Nanobody variants against a bacterial PqqD family protein

Target, a PqqD family protein from Bacteria: MQLTDTTTIPPQVMTRTVGNEMVILDLASGTYFGLDPVGARIWALMGEGRTLAEICDQMLEEYEVTREALEADALRLAGELEAQGLIRVRSDS

Starting nanobody, numbered sequentially along the chain: QVQLVESGGGLVQAGGSLRLSCAASGSSSEFELEGWYRQAPGKQRELVAAIDDEEEQTYADSVKGRFTLSRDNAKNTVYLQMNSLKPEDTAVYYCNVYYAMYYWGQGTQVTVSS

Predicted complex (target, then binder):
Amino acid sequence: MQLTDTTTIPPQVMTRTVGNEMVILDLASGTYFGLDPVGARIWALMGEGRTLAEICDQMLEEYEVTREALEADALRLAGELEAQGLIRVRSDS
Amino acid sequence: QVQLVESGGGLVQAGGSLRLSCAASGSSSEFELEGWYRQAPGKQRELVAAIDDEEEQTYADSVKGRFTLSRDNAKNTVYLQMNSLKPEDTAVYYCNVYYAMYYWGQGTQVTVSS
């Protein structure tokens, strides 16, 4: 997983926004996951086809956070989402 | 891939004890939150006990002094020792962890008879 990657959402993955948070259901496993407000924002921007670097650029204008912390959080979340099969990575390097 | 399996539930008489286990299958040892929640019939899910990555423990007032949370990082397992059980502790108990996102187990039933 690289900051230059984009992602796609597999068809068996369903989501529901609850306030500023998100619930994810993987229909293949029947497993539920949850995203806090920051994670839900990252997910939304992923759905627009942005790279993780572009997502961080946008979110630095929205949150009071260092670039280093945000990039680490975004890469960690994307890595976990990929590991659970909730996204697919598209490398553009 | 992280998967959570709760175990140790069952039927016990009031005043008895149970030890719940939550085993995480996967290699992450960096969970930022590990905890237990419960849901009784007709009620909302409530926090029972949690420990964060700073080792700060939180307990619901209704279980303080009776329940003890511990973990064994070598086994990737979190335990909830439940002593002096009461009928109002009857619920499905769920573990959860947080690492970049929340992961939930399927739950284990605890039934305390009077």

All structures and binding outcomes here are computed predictions, and none has been tested by experiment.

1. Problem: Is the Y99L/M101I variant predicted to gain or lose affinity for the target? Solution: It loses heavily, and the starting design remains the baseline. In the binder's CDR3, Y99 rests against the target's helical R76 and E80, while M101 reaches target F33, L35, L77, E80, L81, Q84 and L86. The variant has no reliable docked position. Branched isoleucine may fit this largely hydrophobic site less well than flexible methionine, though either substitution could be responsible.

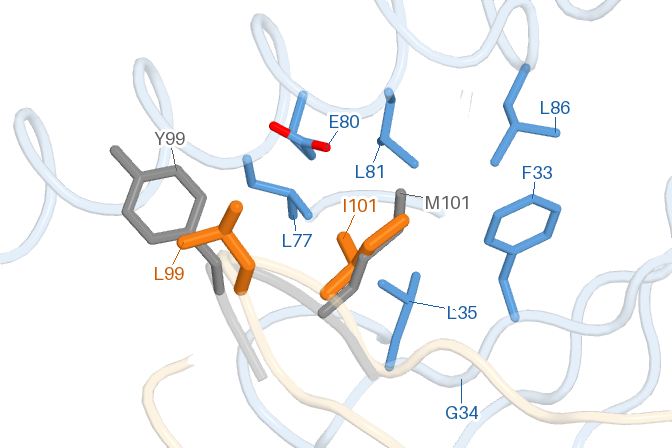
M101I and Y99L near target F33, L35, L77 and E80, with old side chains gray, new ones orange and target residues blue. In every panel, a dashed line is a polar contact in that particular model; the text goes by what most predictions agree on, which may be fewer bonds.

2. Problem: Y102S with Y103H would impair predicted recognition of the target. True? Solution: True, and severely. Binder Y102 lies against the target's strand residue G34, and their backbones share a hydrogen bond. Its neighbor Y103 packs against target F33 and Q84 and hydrogen-bonds to E80. The variant cannot be placed with confidence, plausibly because two smaller, more polar side chains cover less of this surface.

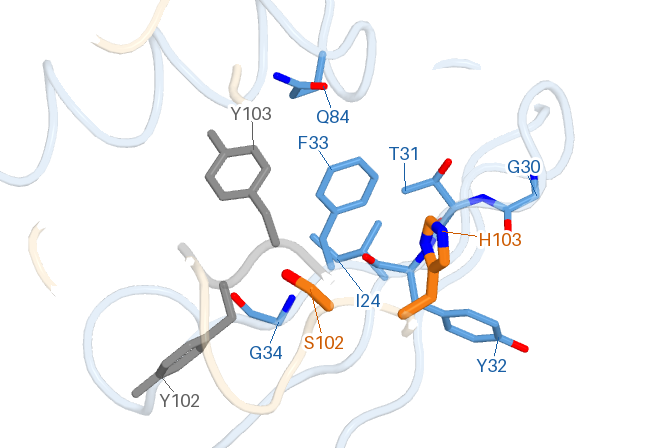
Y103H and Y102S laid onto the earlier design's pose, near target F33, G34 and Q84.

3. Problem: Say we engineer L33R into the binder's CDR1. Is the prediction gain, loss, or no real change in binding? Solution: Gain, and this variant becomes the baseline. Neither leucine nor arginine makes lasting contact with the target, and binder Y98 actually loses its hydrogen bond to target D36. The contacts do not explain the improvement.

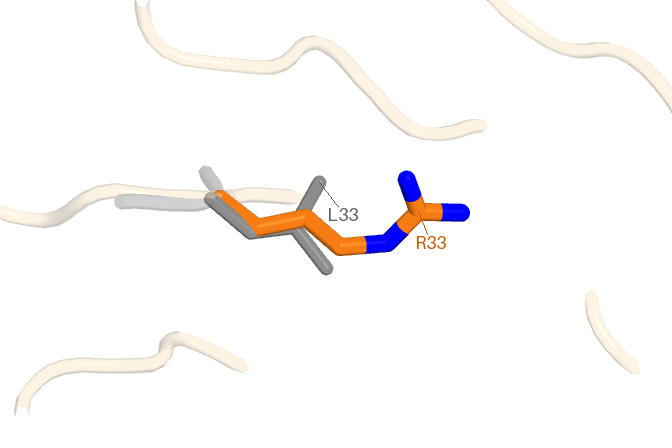
L33R, with no target residue close enough to be drawn.

4. Problem: Does the E32K/Y102T variant gain or lose predicted affinity? Solution: It loses a great deal. In the baseline, CDR1 residue E32 forms a salt bridge with target R76, and binder Y102 covers target G34. Lysine reverses the charge, threonine removes the ring, and no dependable complex emerges. The effects of the two substitutions cannot be separated here.

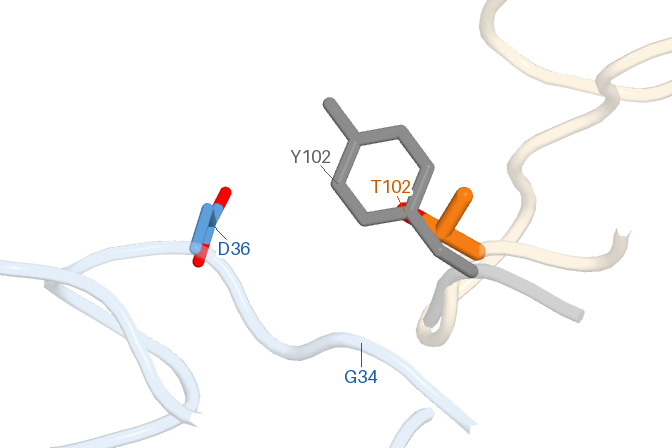
Y102T beside target G34 and D36.

5. Problem: A100Q would impair modelled recognition of the target. True? Solution: True, and by a wide margin. The methyl group of binder A100 sits against R76, L77 and E80 on the target's helix. With glutamine as the only change, a credible binding arrangement is lost. This spot probably has too little room for a longer, polar side chain.

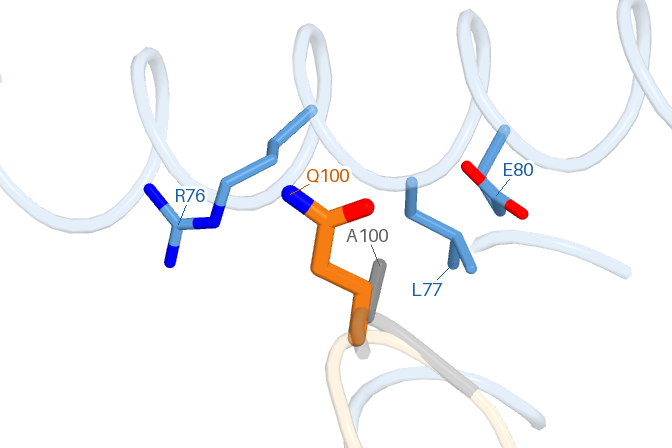
A100Q beside target R76, L77 and E80.

6. Problem: Suppose we put S29N and Q57I into the binder. Should the computed binding show gain, loss, or no real change? Solution: Gain, and both substitutions join the baseline. In CDR1, S29 has no consistent target contact, whereas N29 hydrogen-bonds to target E80, its longer amide side chain presumably reaching the carboxylate. Position 57, in CDR2, stays out of contact either way. The new bond is an appealing explanation, but neither substitution is tested alone.

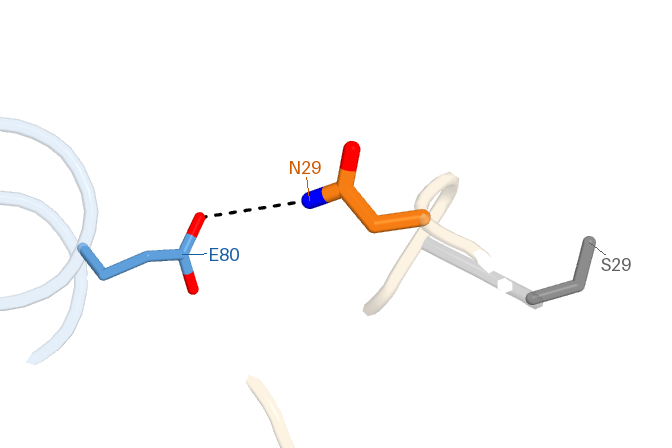
S29N beside target E80, with the old binder laid onto the new pose.

7. Problem: Is the Y102K variant expected to gain or lose affinity? Solution: It is expected to lose a lot. Binder K102 keeps both the backbone hydrogen bond and the packing with target G34, and binder Y103 even adds packing against target E80, so the contacts alone do not account for the drop. Glycine leaves a strand's surface exposed, and a flat tyrosine ring may cover it better than a flexible, charged chain.

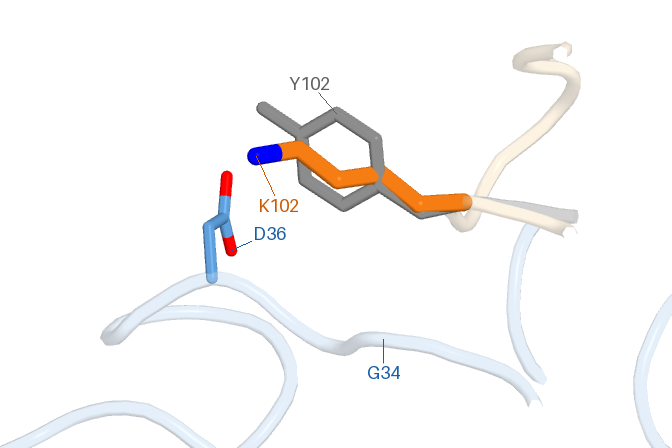
Y102K beside target G34 and D36.

8. Problem: Y98R with Y102S would impair predicted recognition. True? Solution: True, greatly so. Binder Y98, in CDR3, only grazes target D36 and R76, so an arginine there could meet either an opposite or a like charge. The variant yields no trustworthy pose to show which. Serine also strips away the binder ring lying on target G34, which may be enough to explain the loss.

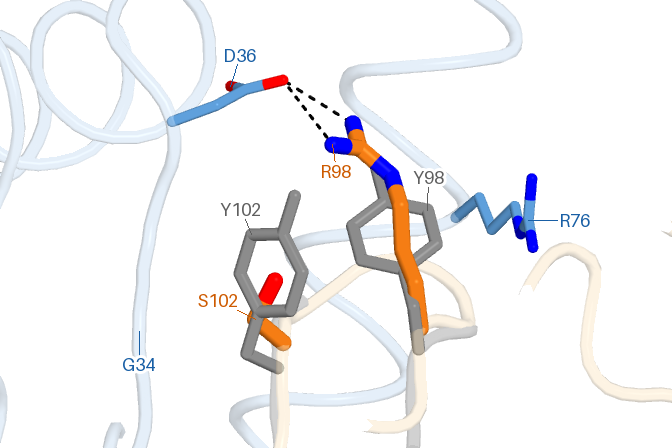
Y102S and Y98R near target G34, D36 and R76.

9. Problem: Say we introduce Y99H and Y102T. Is the forecast gain, loss, or no real change in binding? Solution: A large loss, with the binder's placement left uncertain. The substitutions alter its packing on both the target's helix, at R76 and E80, and its strand, at G34. Since every replacement of binder Y102 so far accompanies a steep decline, this variant says little about histidine at 99.

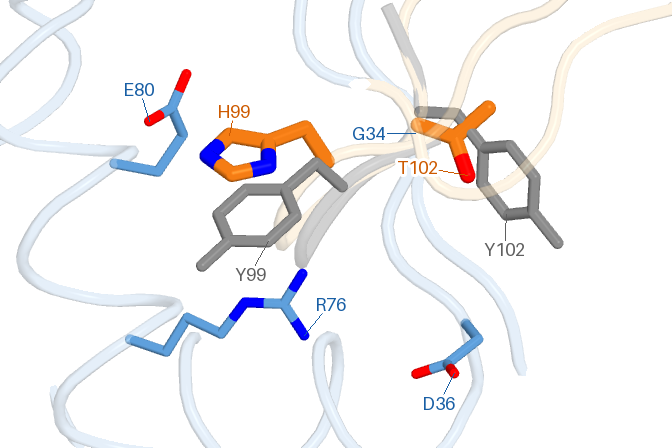
Y102T and Y99H near target G34, D36, R76 and E80.

10. Problem: Does the M101N/Y102N variant gain or lose modelled affinity? Solution: It loses sharply, and no convincing complex forms. Binder M101 normally nestles among target F33, L35, L77, L81 and L86, with Y102 next door on target G34. Asparagine is short and polar, so it probably neither fills the hydrophobic site nor replaces the ring. How the loss divides between them is unknown.

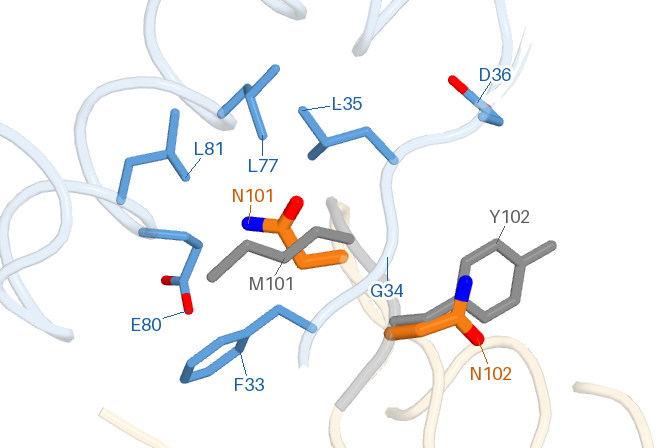
M101N and Y102N laid onto the earlier design's pose, near target F33, G34, L35, L77 and L81.

11. Problem: E30P with Y99S would impair predicted recognition of the target. True? Solution: Not true; recognition is predicted to improve, and both substitutions enter the baseline. Binder position 99 trades tyrosine's packing on target R76 and E80 for a serine hydrogen bond to E80, and the backbone of binder A100 gains a bond to E80 too. A small hydroxyl side chain may let CDR3 settle closer to the helix. Binder position 30 makes no stable contact before or after, though proline could contribute by stiffening CDR1.

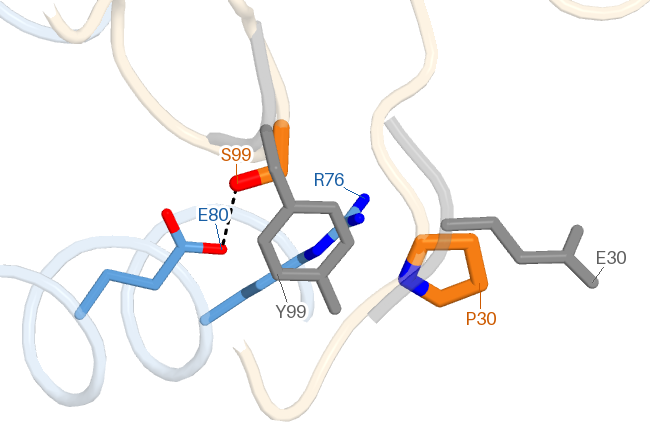
Y99S and E30P near target R76 and E80.

12. Problem: Suppose the binder receives Y98K and S99L. Is the computed result gain, loss, or no real change in binding? Solution: Loss. Binder K98 turns a glancing contact with target D36 into packing and a salt bridge, but L99 only leans on target E80, where serine made a hydrogen bond. Binder M101 gains a backbone bond to E80, and Y102 and Y103 add packing. However, binder N29 loses its bond to E80, and Q1 and V2 lose theirs to target Q84. The new contacts apparently fail to make up for the broken ones.

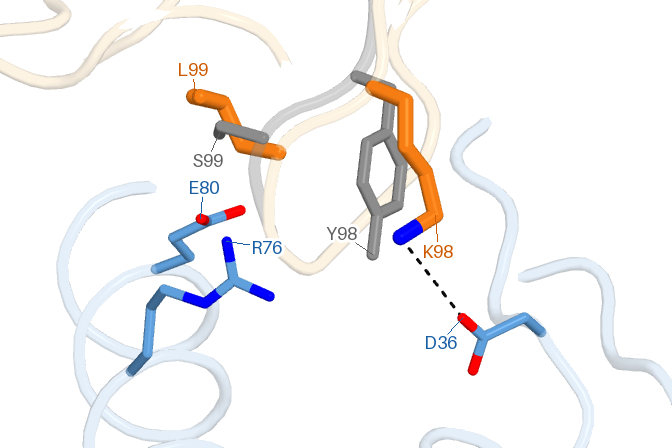
S99L and Y98K near target D36, R76 and E80.

13. Problem: Is the P30S/Y103D variant predicted to gain or lose affinity? Solution: It loses substantially and has no well-defined docking. Binder P30 makes no regular target contact, but Y103 packs against target F33 and Q84 and hydrogen-bonds to E80. Aspartate removes the ring and would bring a negative charge near that glutamate. This makes Y103D the likelier cause, although it is not isolated.

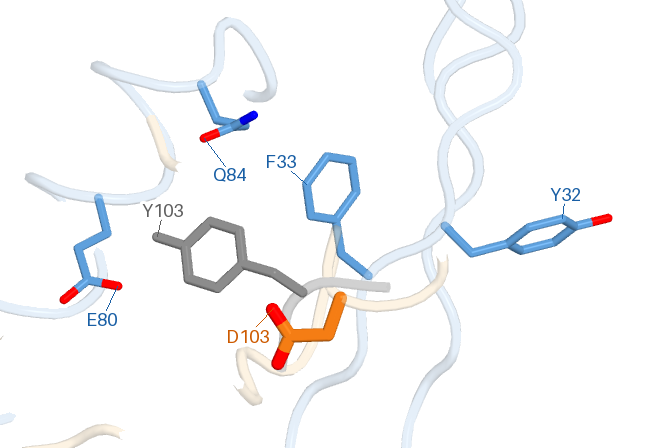
Y103D laid onto the earlier design's pose, near target Y32, F33, E80 and Q84.

14. Problem: E54G with S99L would impair modelled recognition. True? Solution: True, and markedly. Binder position 54, in CDR2, has no persistent target contact as either residue. Leucine at 99 again swaps a hydrogen bond to target E80 for packing, and this time both binder N29 and the A100 backbone lose their bonds to E80. Added packing of binder V2 on target Q84 seems little compensation.

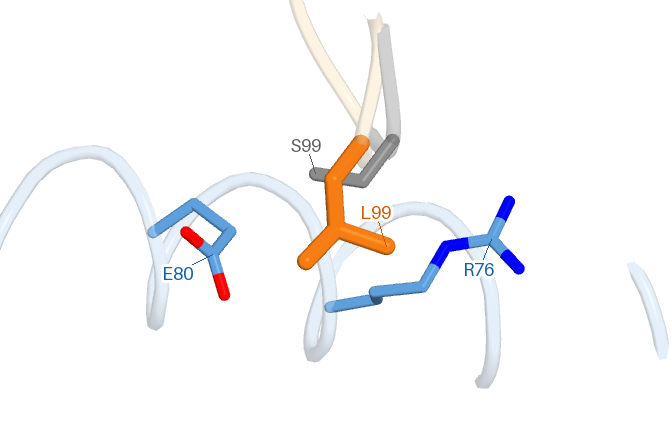
S99L beside target R76 and E80.

15. Problem: Say we engineer in E32K and S99L. Is the prediction gain, loss, or no real change in binding? Solution: Loss, though a less severe one than in the previous variant. Binder E32 no longer holds a steady target contact in this baseline, and lysine puts a positive charge near target R76. The hydrogen bonds from binder positions 99 and 29 to target E80 disappear, while the A100 backbone bond survives. Repulsion is possible, but the broken bonds could explain the decline without it.

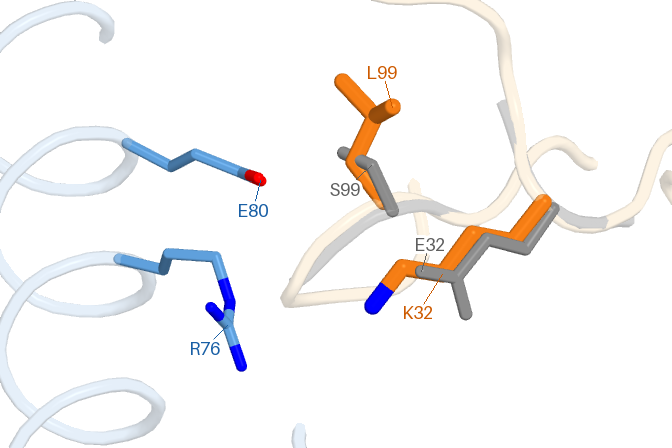
S99L and E32K near target R76 and E80.

16. Problem: Does the F31I variant gain or lose computed affinity? Solution: It loses considerably, although this CDR1 position has no sustained target contact with either side chain. At the binder's N-terminus, Q1 gives up its hydrogen bond to the backbone of target Q84 and gains packing on A83. That small shift hardly explains so large a drop. The phenylalanine may support the shape of the binder's own loops.

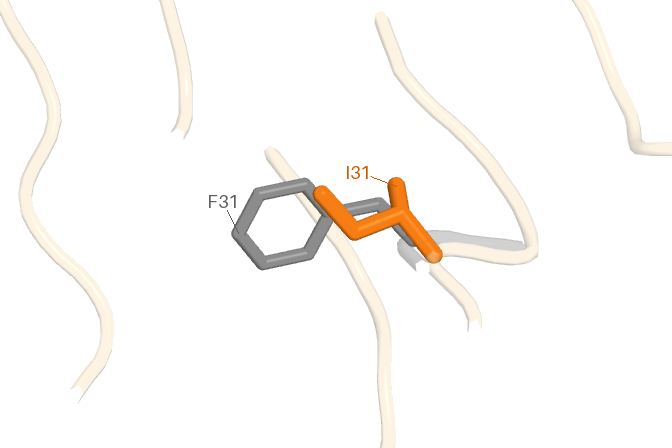
F31I, with no target residue near enough to be shown.

17. Problem: S99L alone would impair predicted recognition. True? Solution: True, and strongly. Leucine packs on target E80 but cannot hydrogen-bond to it, and binder N29 and the A100 backbone lose their bonds to E80 as well. Binder Q1 shifts its hydrogen bond from the backbone of target Q84 to that of A83. Serine thus appears to support a network around E80. Variants 12 and 15 carry the same leucine yet keep the A100 bond and lose less, so Y98K and E32K may each soften the damage.

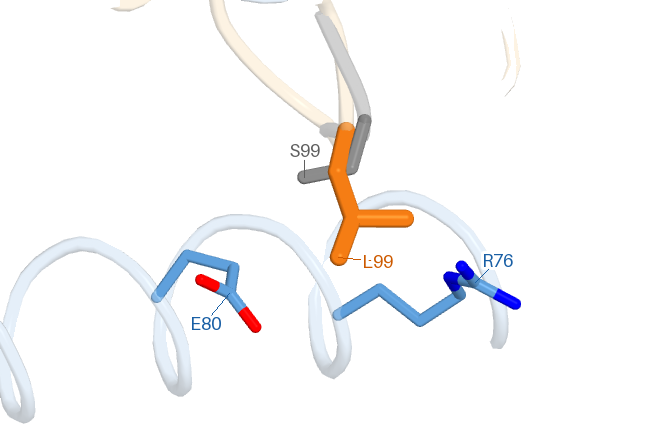
S99L next to target R76 and E80.

18. Problem: Suppose we make M101L and Y102F. Should the modelled binding show gain, loss, or no real change? Solution: A large loss, conservative as both substitutions look. Binder L101 keeps target L35, L77, E80 and L81 and adds a backbone bond to E80, but no longer reaches F33, Q84 or L86. Binder F102 retains its contacts with target G34 and spreads onto L35 and D36. Meanwhile, binder framework residue W104 loses its backbone pairing and packing with target Y32. Leucine's shorter reach may be the cause, but the missing tyrosine hydroxyl cannot be excluded.

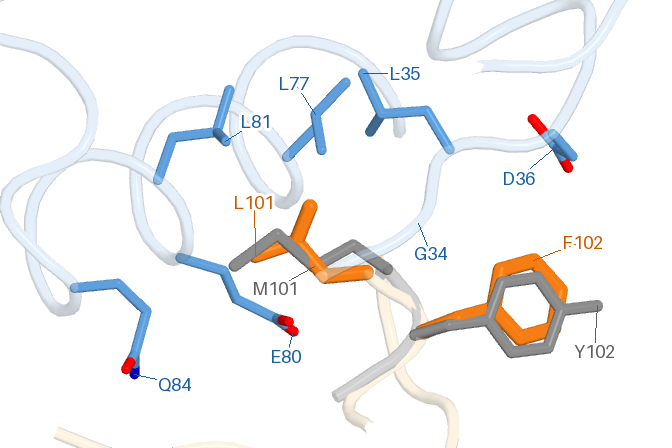
M101L and Y102F near target G34, L35, D36, L77, E80 and L81.

19. Problem: Is the P30A/M101L variant expected to gain or lose affinity? Solution: It is expected to lose heavily. Binder A30 just brushes target R76, where proline had no steady contact. Binder L101 packs on target F33, L35 and L81 and bonds to E80 through its backbone, but gives up packing on L77, E80, Q84 and L86. The bonds from binder N29 to target E80 and from binder W104 to target Y32 also break. Both M101L variants cover only part of methionine's site, suggesting that length and flexibility matter, although neither isolates the substitution.

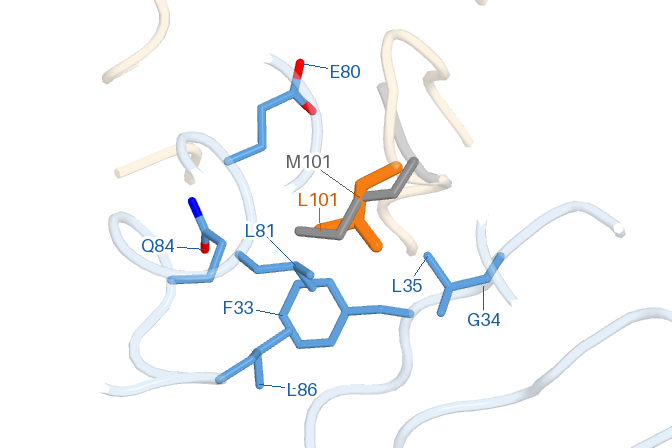
M101L among target F33, L35, E80, L81, Q84 and L86.

The best design overall is variant 11, which carries S29N, E30P, L33R, Q57I and Y99S. It is predicted to bind far better than the starting design, with a confidently modelled interface.

Final nanobody: QVQLVESGGGLVQAGGSLRLSCAASGSSNPFEREGWYRQAPGKQRELVAAIDDEEEITYADSVKGRFTLSRDNAKNTVYLQMNSLKPEDTAVYYCNVYSAMYYWGQGTQVTVSS

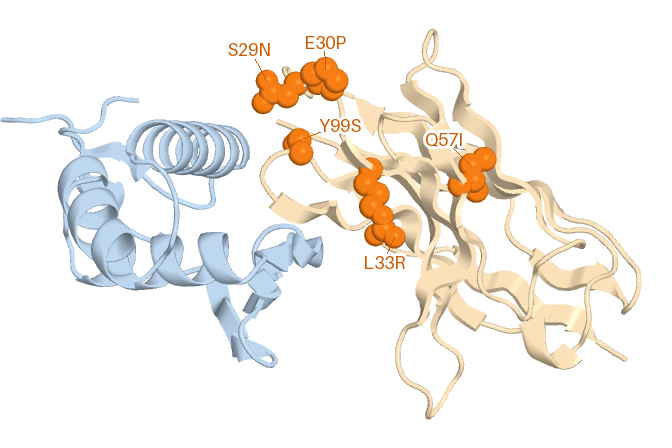
The whole final complex, with the target pale blue, the binder pale orange and side chains that differ from the start as orange spheres.

For this target, the predictions favor a CDR3 that spans the helical face and the neighboring strand. At binder position 101 they favor a long, flexible, hydrophobic methionine among target F33, L35, L77, L81 and L86, and at 100 a small alanine against the helix. Target E80 is the polar hub, accepting hydrogen bonds from binder N29, S99, Y103 and the A100 backbone, so position 99 is best served by a small hydrogen-bond donor.

Along the strand, the predictions favor tyrosines at binder 102 and 103, lying on target G34 and F33. The backbones of binder Y102 and W104 pair with target G34 and Y32, and binder Q106 hydrogen-bonds to target T31. Binder Q1 and V2 hold target Q84, while F31 and R33 appear to help without direct contact.

On the binder, the predictions argue against glutamine at 100, leucine at 99, lysine at 102 and isoleucine at 31, each of which is costly alone. Shorter or branched residues at 101, other replacements at 102, and histidine or aspartate at 103 also look unfavorable, though that evidence comes only from paired substitutions.